The target was large ribosomal subunit protein uL29 from a Planctomycetota bacterium.

Target sequence: MKIDEIDSKTDSELAYDLGQMRKELFDLRFSAVAGSSSNTAQIKVIRRSIARVHTVLHERRSGIHGKAPKQ

Starting nanobody, numbered sequentially along the chain: QVQLQESGGGLVQAGGSLRLSCAASGQTSGLYTMGWFRQAPGKEREFVALIRLRLGIAYYADSVQGRFTISRDNAETTVYLQMNSLKPEDTAVYYCAAAGKRARQNEGEYDYWGQGTQVTVSS

Predicted structure:
Amino acid sequence: MKIDEIDSKTDSELAYDLGQMRKELFDLRFSAVAGSSSNTAQIKVIRRSIARVHTVLHERRSGIHGKAPKQ
Amino acid sequence: QVQLQESGGGLVQAGGSLRLSCAASGQTSGLYTMGWFRQAPGKEREFVALIRLRLGIAYYADSVQGRFTISRDNAETTVYLQMNSLKPEDTAVYYCAAAGKRARQNEGEYDYWGQGTQVTVSS
């Protein structure tokens, strides 16, 4: 998920997406989804997306960089 | 209700490329997963690829990994299947499918289906 996509979403949408990304990450780590031989690359992408969402939510909550909660 | 309309099927020589499209219409705001399945004559329908519409995360069957790429448009209502390095064993009817949940490779998890589009790869 790119930073522009994250910035456009509400806090509630980002919280939902975090939950869904964690479920995807669990499935990849335990090979619950068919057949991707490149699980490592996908895991890395999802982990970066989770970190970016956390950073944006923290900035919104704390007022950093002119951010505020987004409804 | 959601309607799925496939396009892009056809005849192509081995080693060639083809791009399938699937446009969703109707009440699409509840869709979460879209994917592609295929059925060769005399065989069971098999999973090809899926994408999580909101997250853009994609999964592939081993038989197509590295050759096929699934993507979606910004509106999250159209998905594409770019098929490269096609082989005769890729010959099948390709079906688009959609679900309002985190569906995986089991076709029974998908509630909406397209009519199918024929892909024929000649040697």

All structures and binding outcomes described here were predicted by a model, and none was measured.

The first variant, R102Q in the binder's CDR3, ranked lower than the starting design, which remained the template. The arginine had lain against target K23 and E24 and formed salt bridges with E24 and D27. Glutamine offered only a hydrogen bond to E24, apparently too little to replace them.

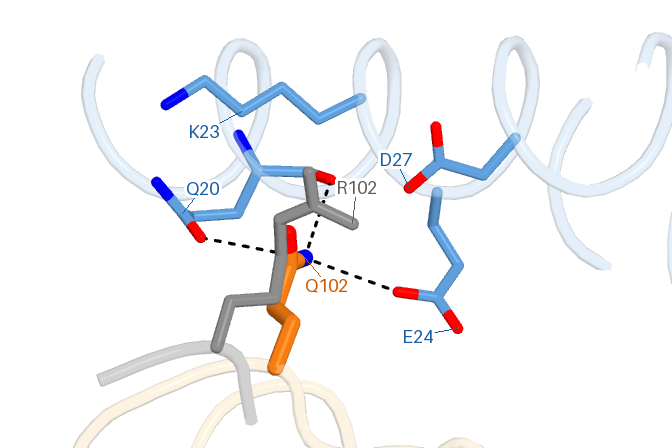
R102Q, with the old side chain in gray, the new one in orange, and target Q20, K23, E24 and D27 in blue. Dashes in these pictures mark polar contacts in a single prediction; the text goes by what most predictions agree on, which may be fewer bonds.

R52N, in CDR2, was predicted to be harmful. R52 had rested on target E24 and paired with its charge, whereas the shorter, neutral asparagine hardly reached it. Binder R104 picked up a salt bridge to E24, which evidently did not compensate.

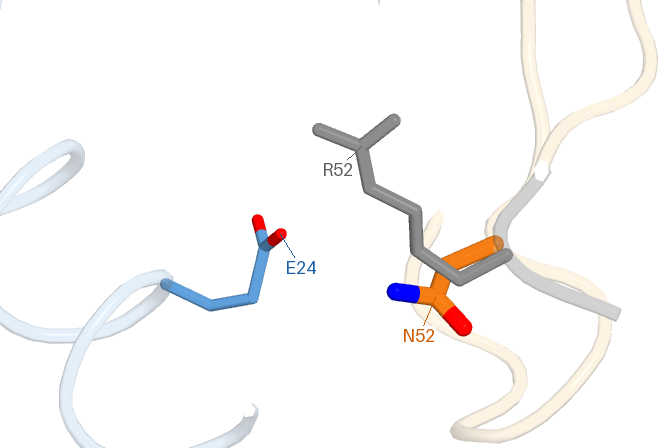
R52N beside target E24.

In CDR1, Y32R left the ranking about level and was not adopted. The tyrosine had touched target Q20 and hydrogen-bonded to it, while arginine found no lasting partner.

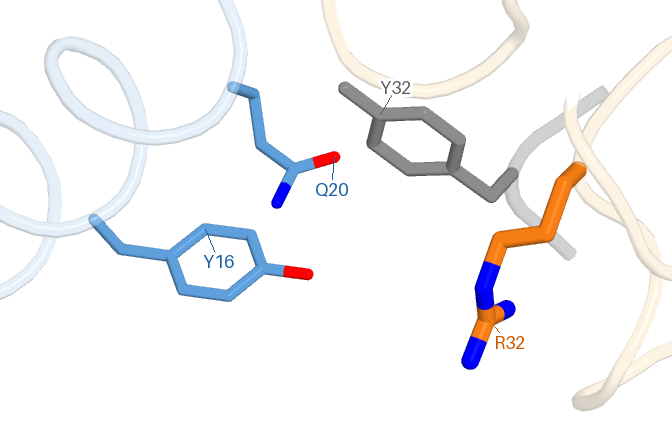
Y32R with target Y16 and Q20.

Y32L was predicted to be harmless too, and the template stayed as it was. Leucine also let go of target Q20. Since a charged and a nonpolar replacement were both tolerated, the tyrosine seemed to contribute little in this pose.

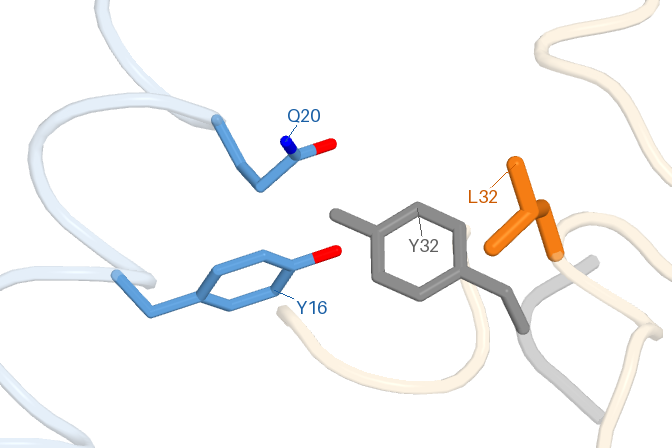
Y32L with target Y16 and Q20.

The CDR2 substitution L55Y ranked higher and became the template. Tyrosine kept the leucine's contacts with target D17, Q20 and M21 and added a hydrogen bond to D17. Nearby, binder Y32 gained a hydrogen bond to target E24 as binder Y59 lost its own, and binder I57 reached target L28. The larger aromatic side chain may have fitted this partly polar helix surface better, though the neighboring changes could also have helped.

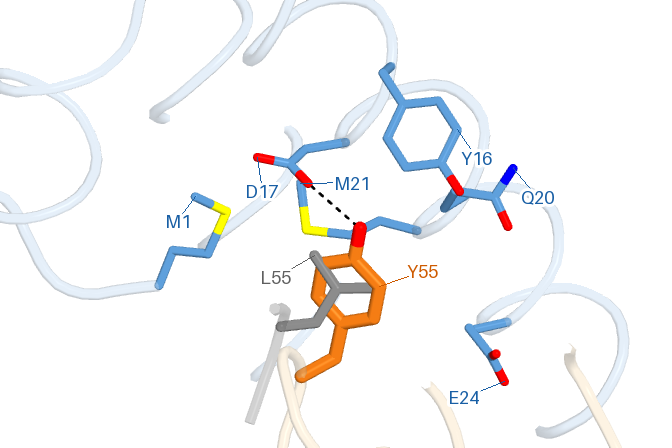
L55Y among target M1, Y16, D17, Q20, M21 and E24.

R104N, in CDR3, made no appreciable difference to the ranking and was not carried forward. A salt bridge to target D27 gave way to contact with target V33. The bridge may have been dispensable because binder R102 also paired with D27 in this template.

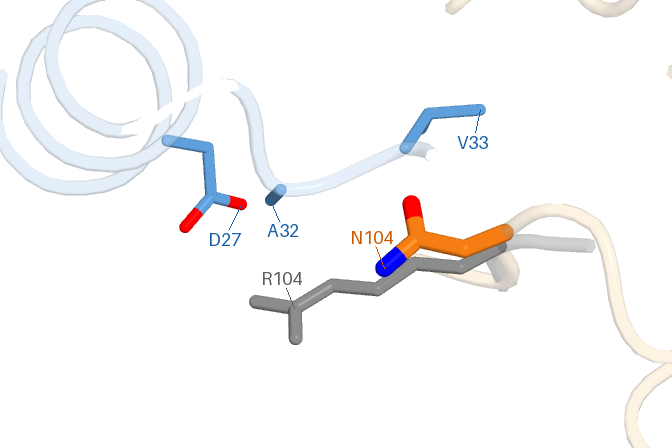
R104N with target D27, A32 and V33.

With L50K in CDR2, the design ranked far lower. Neither side chain held a stable contact with the target, yet the pose moved, and binder Y32 and Y55 lost their respective hydrogen bonds to target E24 and D17. A charge at this nonpolar position may have disturbed the support beneath the binding loops.

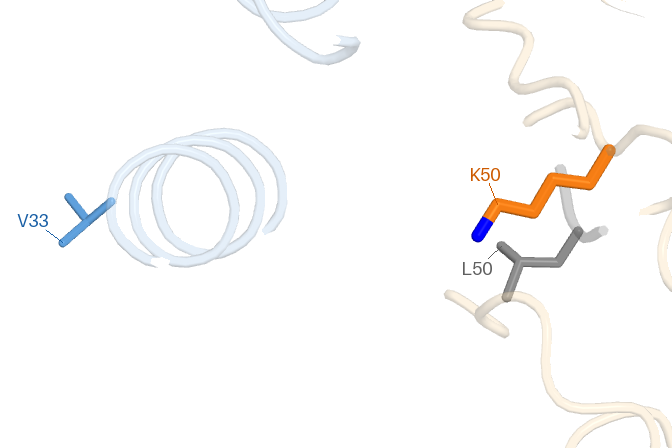
L50K with target V33.

R102T was predicted to be helpful, and it joined L55Y in the template. Threonine gave up the salt bridges to target E24 and D27 but stayed against K23 and E24. It also hydrogen-bonded with target Q20, using backbone as well as side-chain atoms. Its short side chain probably allowed a close fit to the helix that outweighed the lost charge pairing.

The binder also settled into a different pose. Its Y32 now met target Y16 and D17, its R54 paired with target E5, and its R52 moved its salt bridge from target E24 to D27. Binder Y55 lay against target V45 and I46.

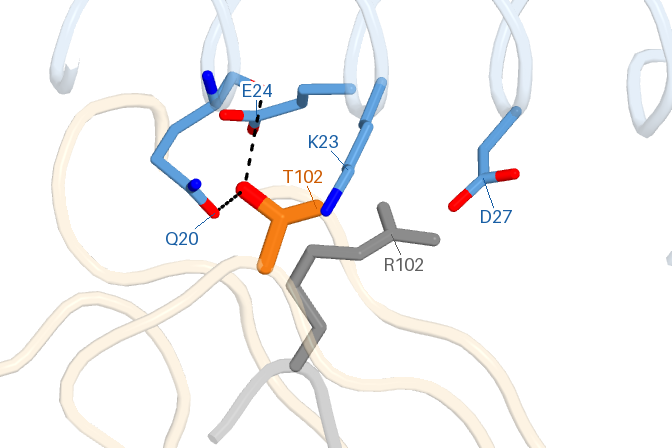
R102T with target Q20, K23, E24 and D27.

R54I, in CDR2, ranked far below this new template. The arginine had lain against target M1 and bridged to E5, and isoleucine made no consistent contact. That hold on the target's N-terminal end appeared to be worth more than any repulsion from nearby target K9.

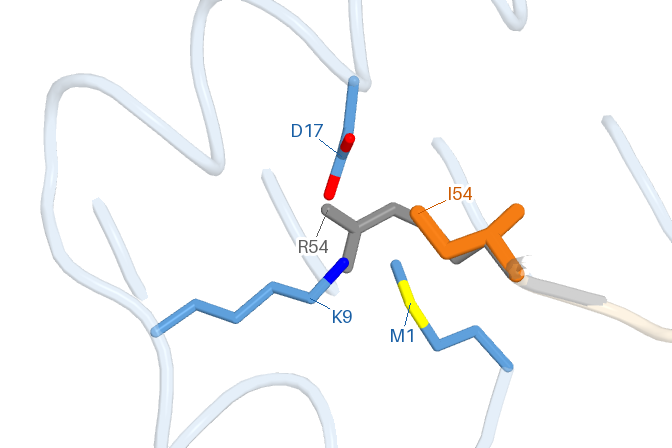
R54I with target M1, K9 and D17, the old binder laid onto the new pose.

The prediction for Y32D was strongly harmful. The tyrosine had been in contact with target Y16 and Q20 and hydrogen-bonded to D17. Aspartate kept none of this, the pose changed, and the salt bridge from binder R54 to target E5 broke. Repulsion from target D17 was one plausible cause. The ring may also have mattered more here than in the starting pose, where arginine and leucine had been tolerated.

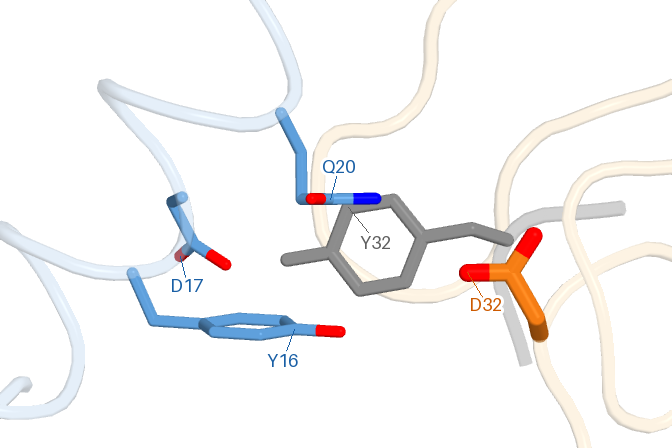
Y32D with target Y16, D17 and Q20.

The T102S variant ranked far lower. It yielded no reliable pose, so its contacts could not explain the result. Serine retains threonine's hydroxyl but lacks its methyl group, which may have oriented the hydroxyl toward target Q20 or filled space beside K23 and E24.

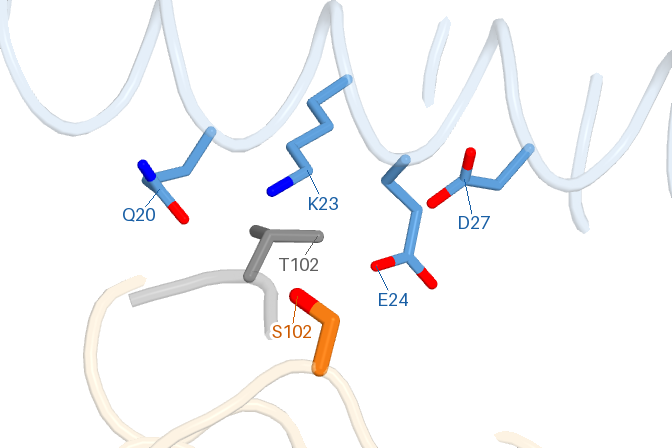
T102S with target Q20, K23, E24 and D27.

T102E was also predicted to be very harmful. Glutamate only grazed target Q20, K23 and E24, and the hydrogen bonds to Q20 disappeared. The binder shifted, taking its Y32 away from target Y16, D17 and Q20. A longer, negative side chain was probably a poor match for a close-fitting site beside the acidic E24 and D27.

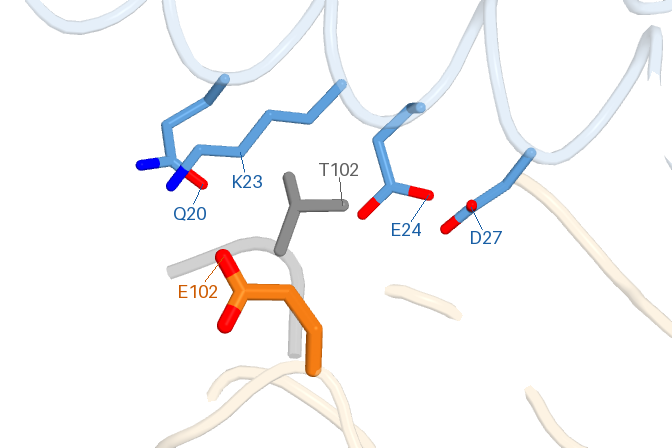
T102E with target Q20, K23, E24 and D27.

R104Y ranked much lower than the template. Tyrosine still touched target D27, but a hydrogen bond replaced the salt bridge. Binder R52 lost its own bridge to D27, and binder Y32 lost its contact with target Y16 and its hydrogen bond to D17. Because asparagine had been harmless on an earlier template, the cause could have been the ring's bulk or a greater need for charge once R102 was gone.

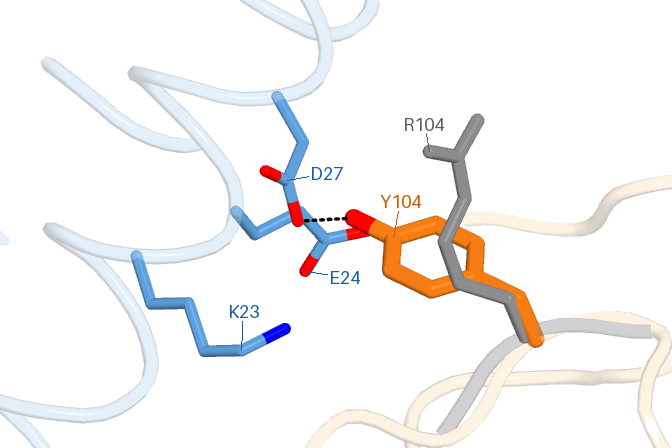
R104Y with target K23, E24 and D27, the old binder laid onto the new pose.

Y55F ranked higher and was taken into the template alongside R102T. The tyrosine had sat on target V45 and I46 and hydrogen-bonded to S49. Phenylalanine gave up that bond but nestled against M21, E24, V45, I46 and S49, while binder R54 also reached target M21. Removing the hydroxyl likely let the ring sit more snugly on this largely nonpolar patch between helices.

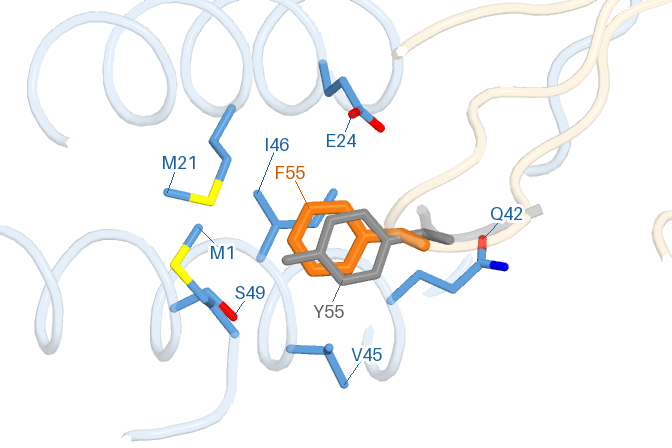
Y55F among target M1, M21, E24, Q42, V45, I46 and S49.

L50W was predicted to do considerable harm. Leucine had only brushed target V33, and tryptophan established no regular contact. Binder R54 lost target M21, and binder T102 lost its hydrogen bond to the backbone of target Q20. These modest changes did not fully explain the drop, although, as with lysine, an indirect effect on the loops was plausible.

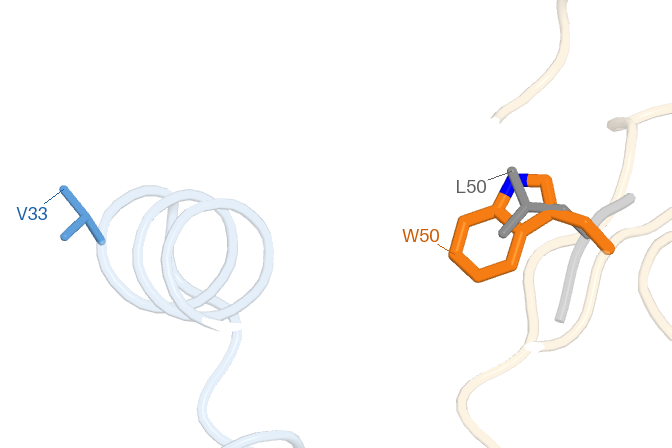
L50W with target V33.

R52N, tried again on the current template, ranked far lower. Asparagine stayed against target E24 and hydrogen-bonded to it, but the salt bridge to target D27 was lost. New bonds from binder Y59 and R104 to E24 did not rescue the variant. In both poses, position 52 seemed to need the reach and charge to pair with an acidic residue.

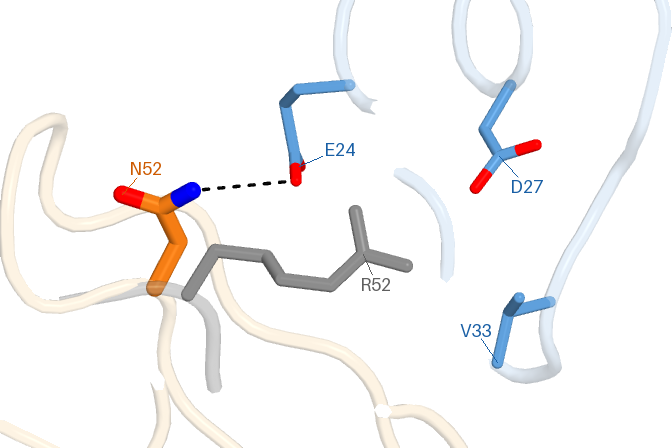
R52N with target E24, D27 and V33.

The best design overall was L55F/R102T, which ranked far higher than the starting nanobody and had a confidently predicted interface.

Final sequence: QVQLQESGGGLVQAGGSLRLSCAASGQTSGLYTMGWFRQAPGKEREFVALIRLRFGIAYYADSVQGRFTISRDNAETTVYLQMNSLKPEDTAVYYCAAAGKTARQNEGEYDYWGQGTQVTVSS

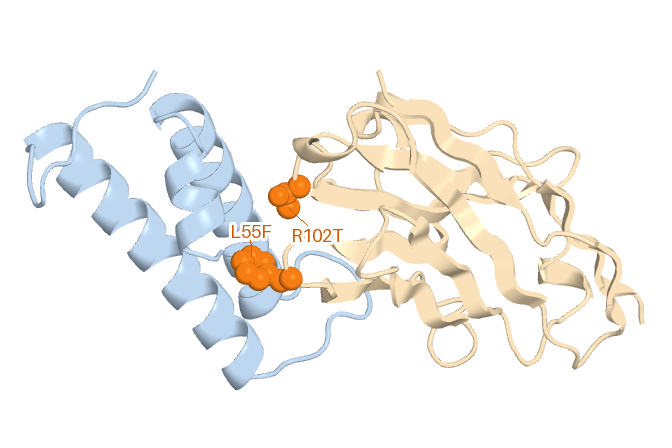
The whole final complex, with the target in pale blue, the binder in pale orange and the L55F/R102T side chains as orange spheres.

Taken together, the predictions favored a binder that combined nonpolar packing, close hydrogen bonding and well-placed positive charge. At binder position 55 they preferred phenylalanine, seated on target M21, V45 and I46. At position 102 they preferred threonine, hydrogen-bonded to target Q20, even over an arginine that formed salt bridges. Arginine was favored at binder positions 52 and 104, facing the target's acidic E24 and D27 patch, and at 54, reaching target E5. In the final pose, tyrosine at binder position 32 covered target Y16, D17 and Q20.

The predictions argued against acidic side chains at binder positions 32 and 102, serine or glutamine at 102, and tyrosine at 104, as well as against trading R52 or R54 for a shorter, neutral residue. They also favored keeping leucine at position 50 over a charged or bulky replacement, despite its minimal contact with the target. Positions 32 and 104 had tolerated some substitutions before the pose changed and were sensitive to others afterward, so tolerance on one template was not a safe guide to the next.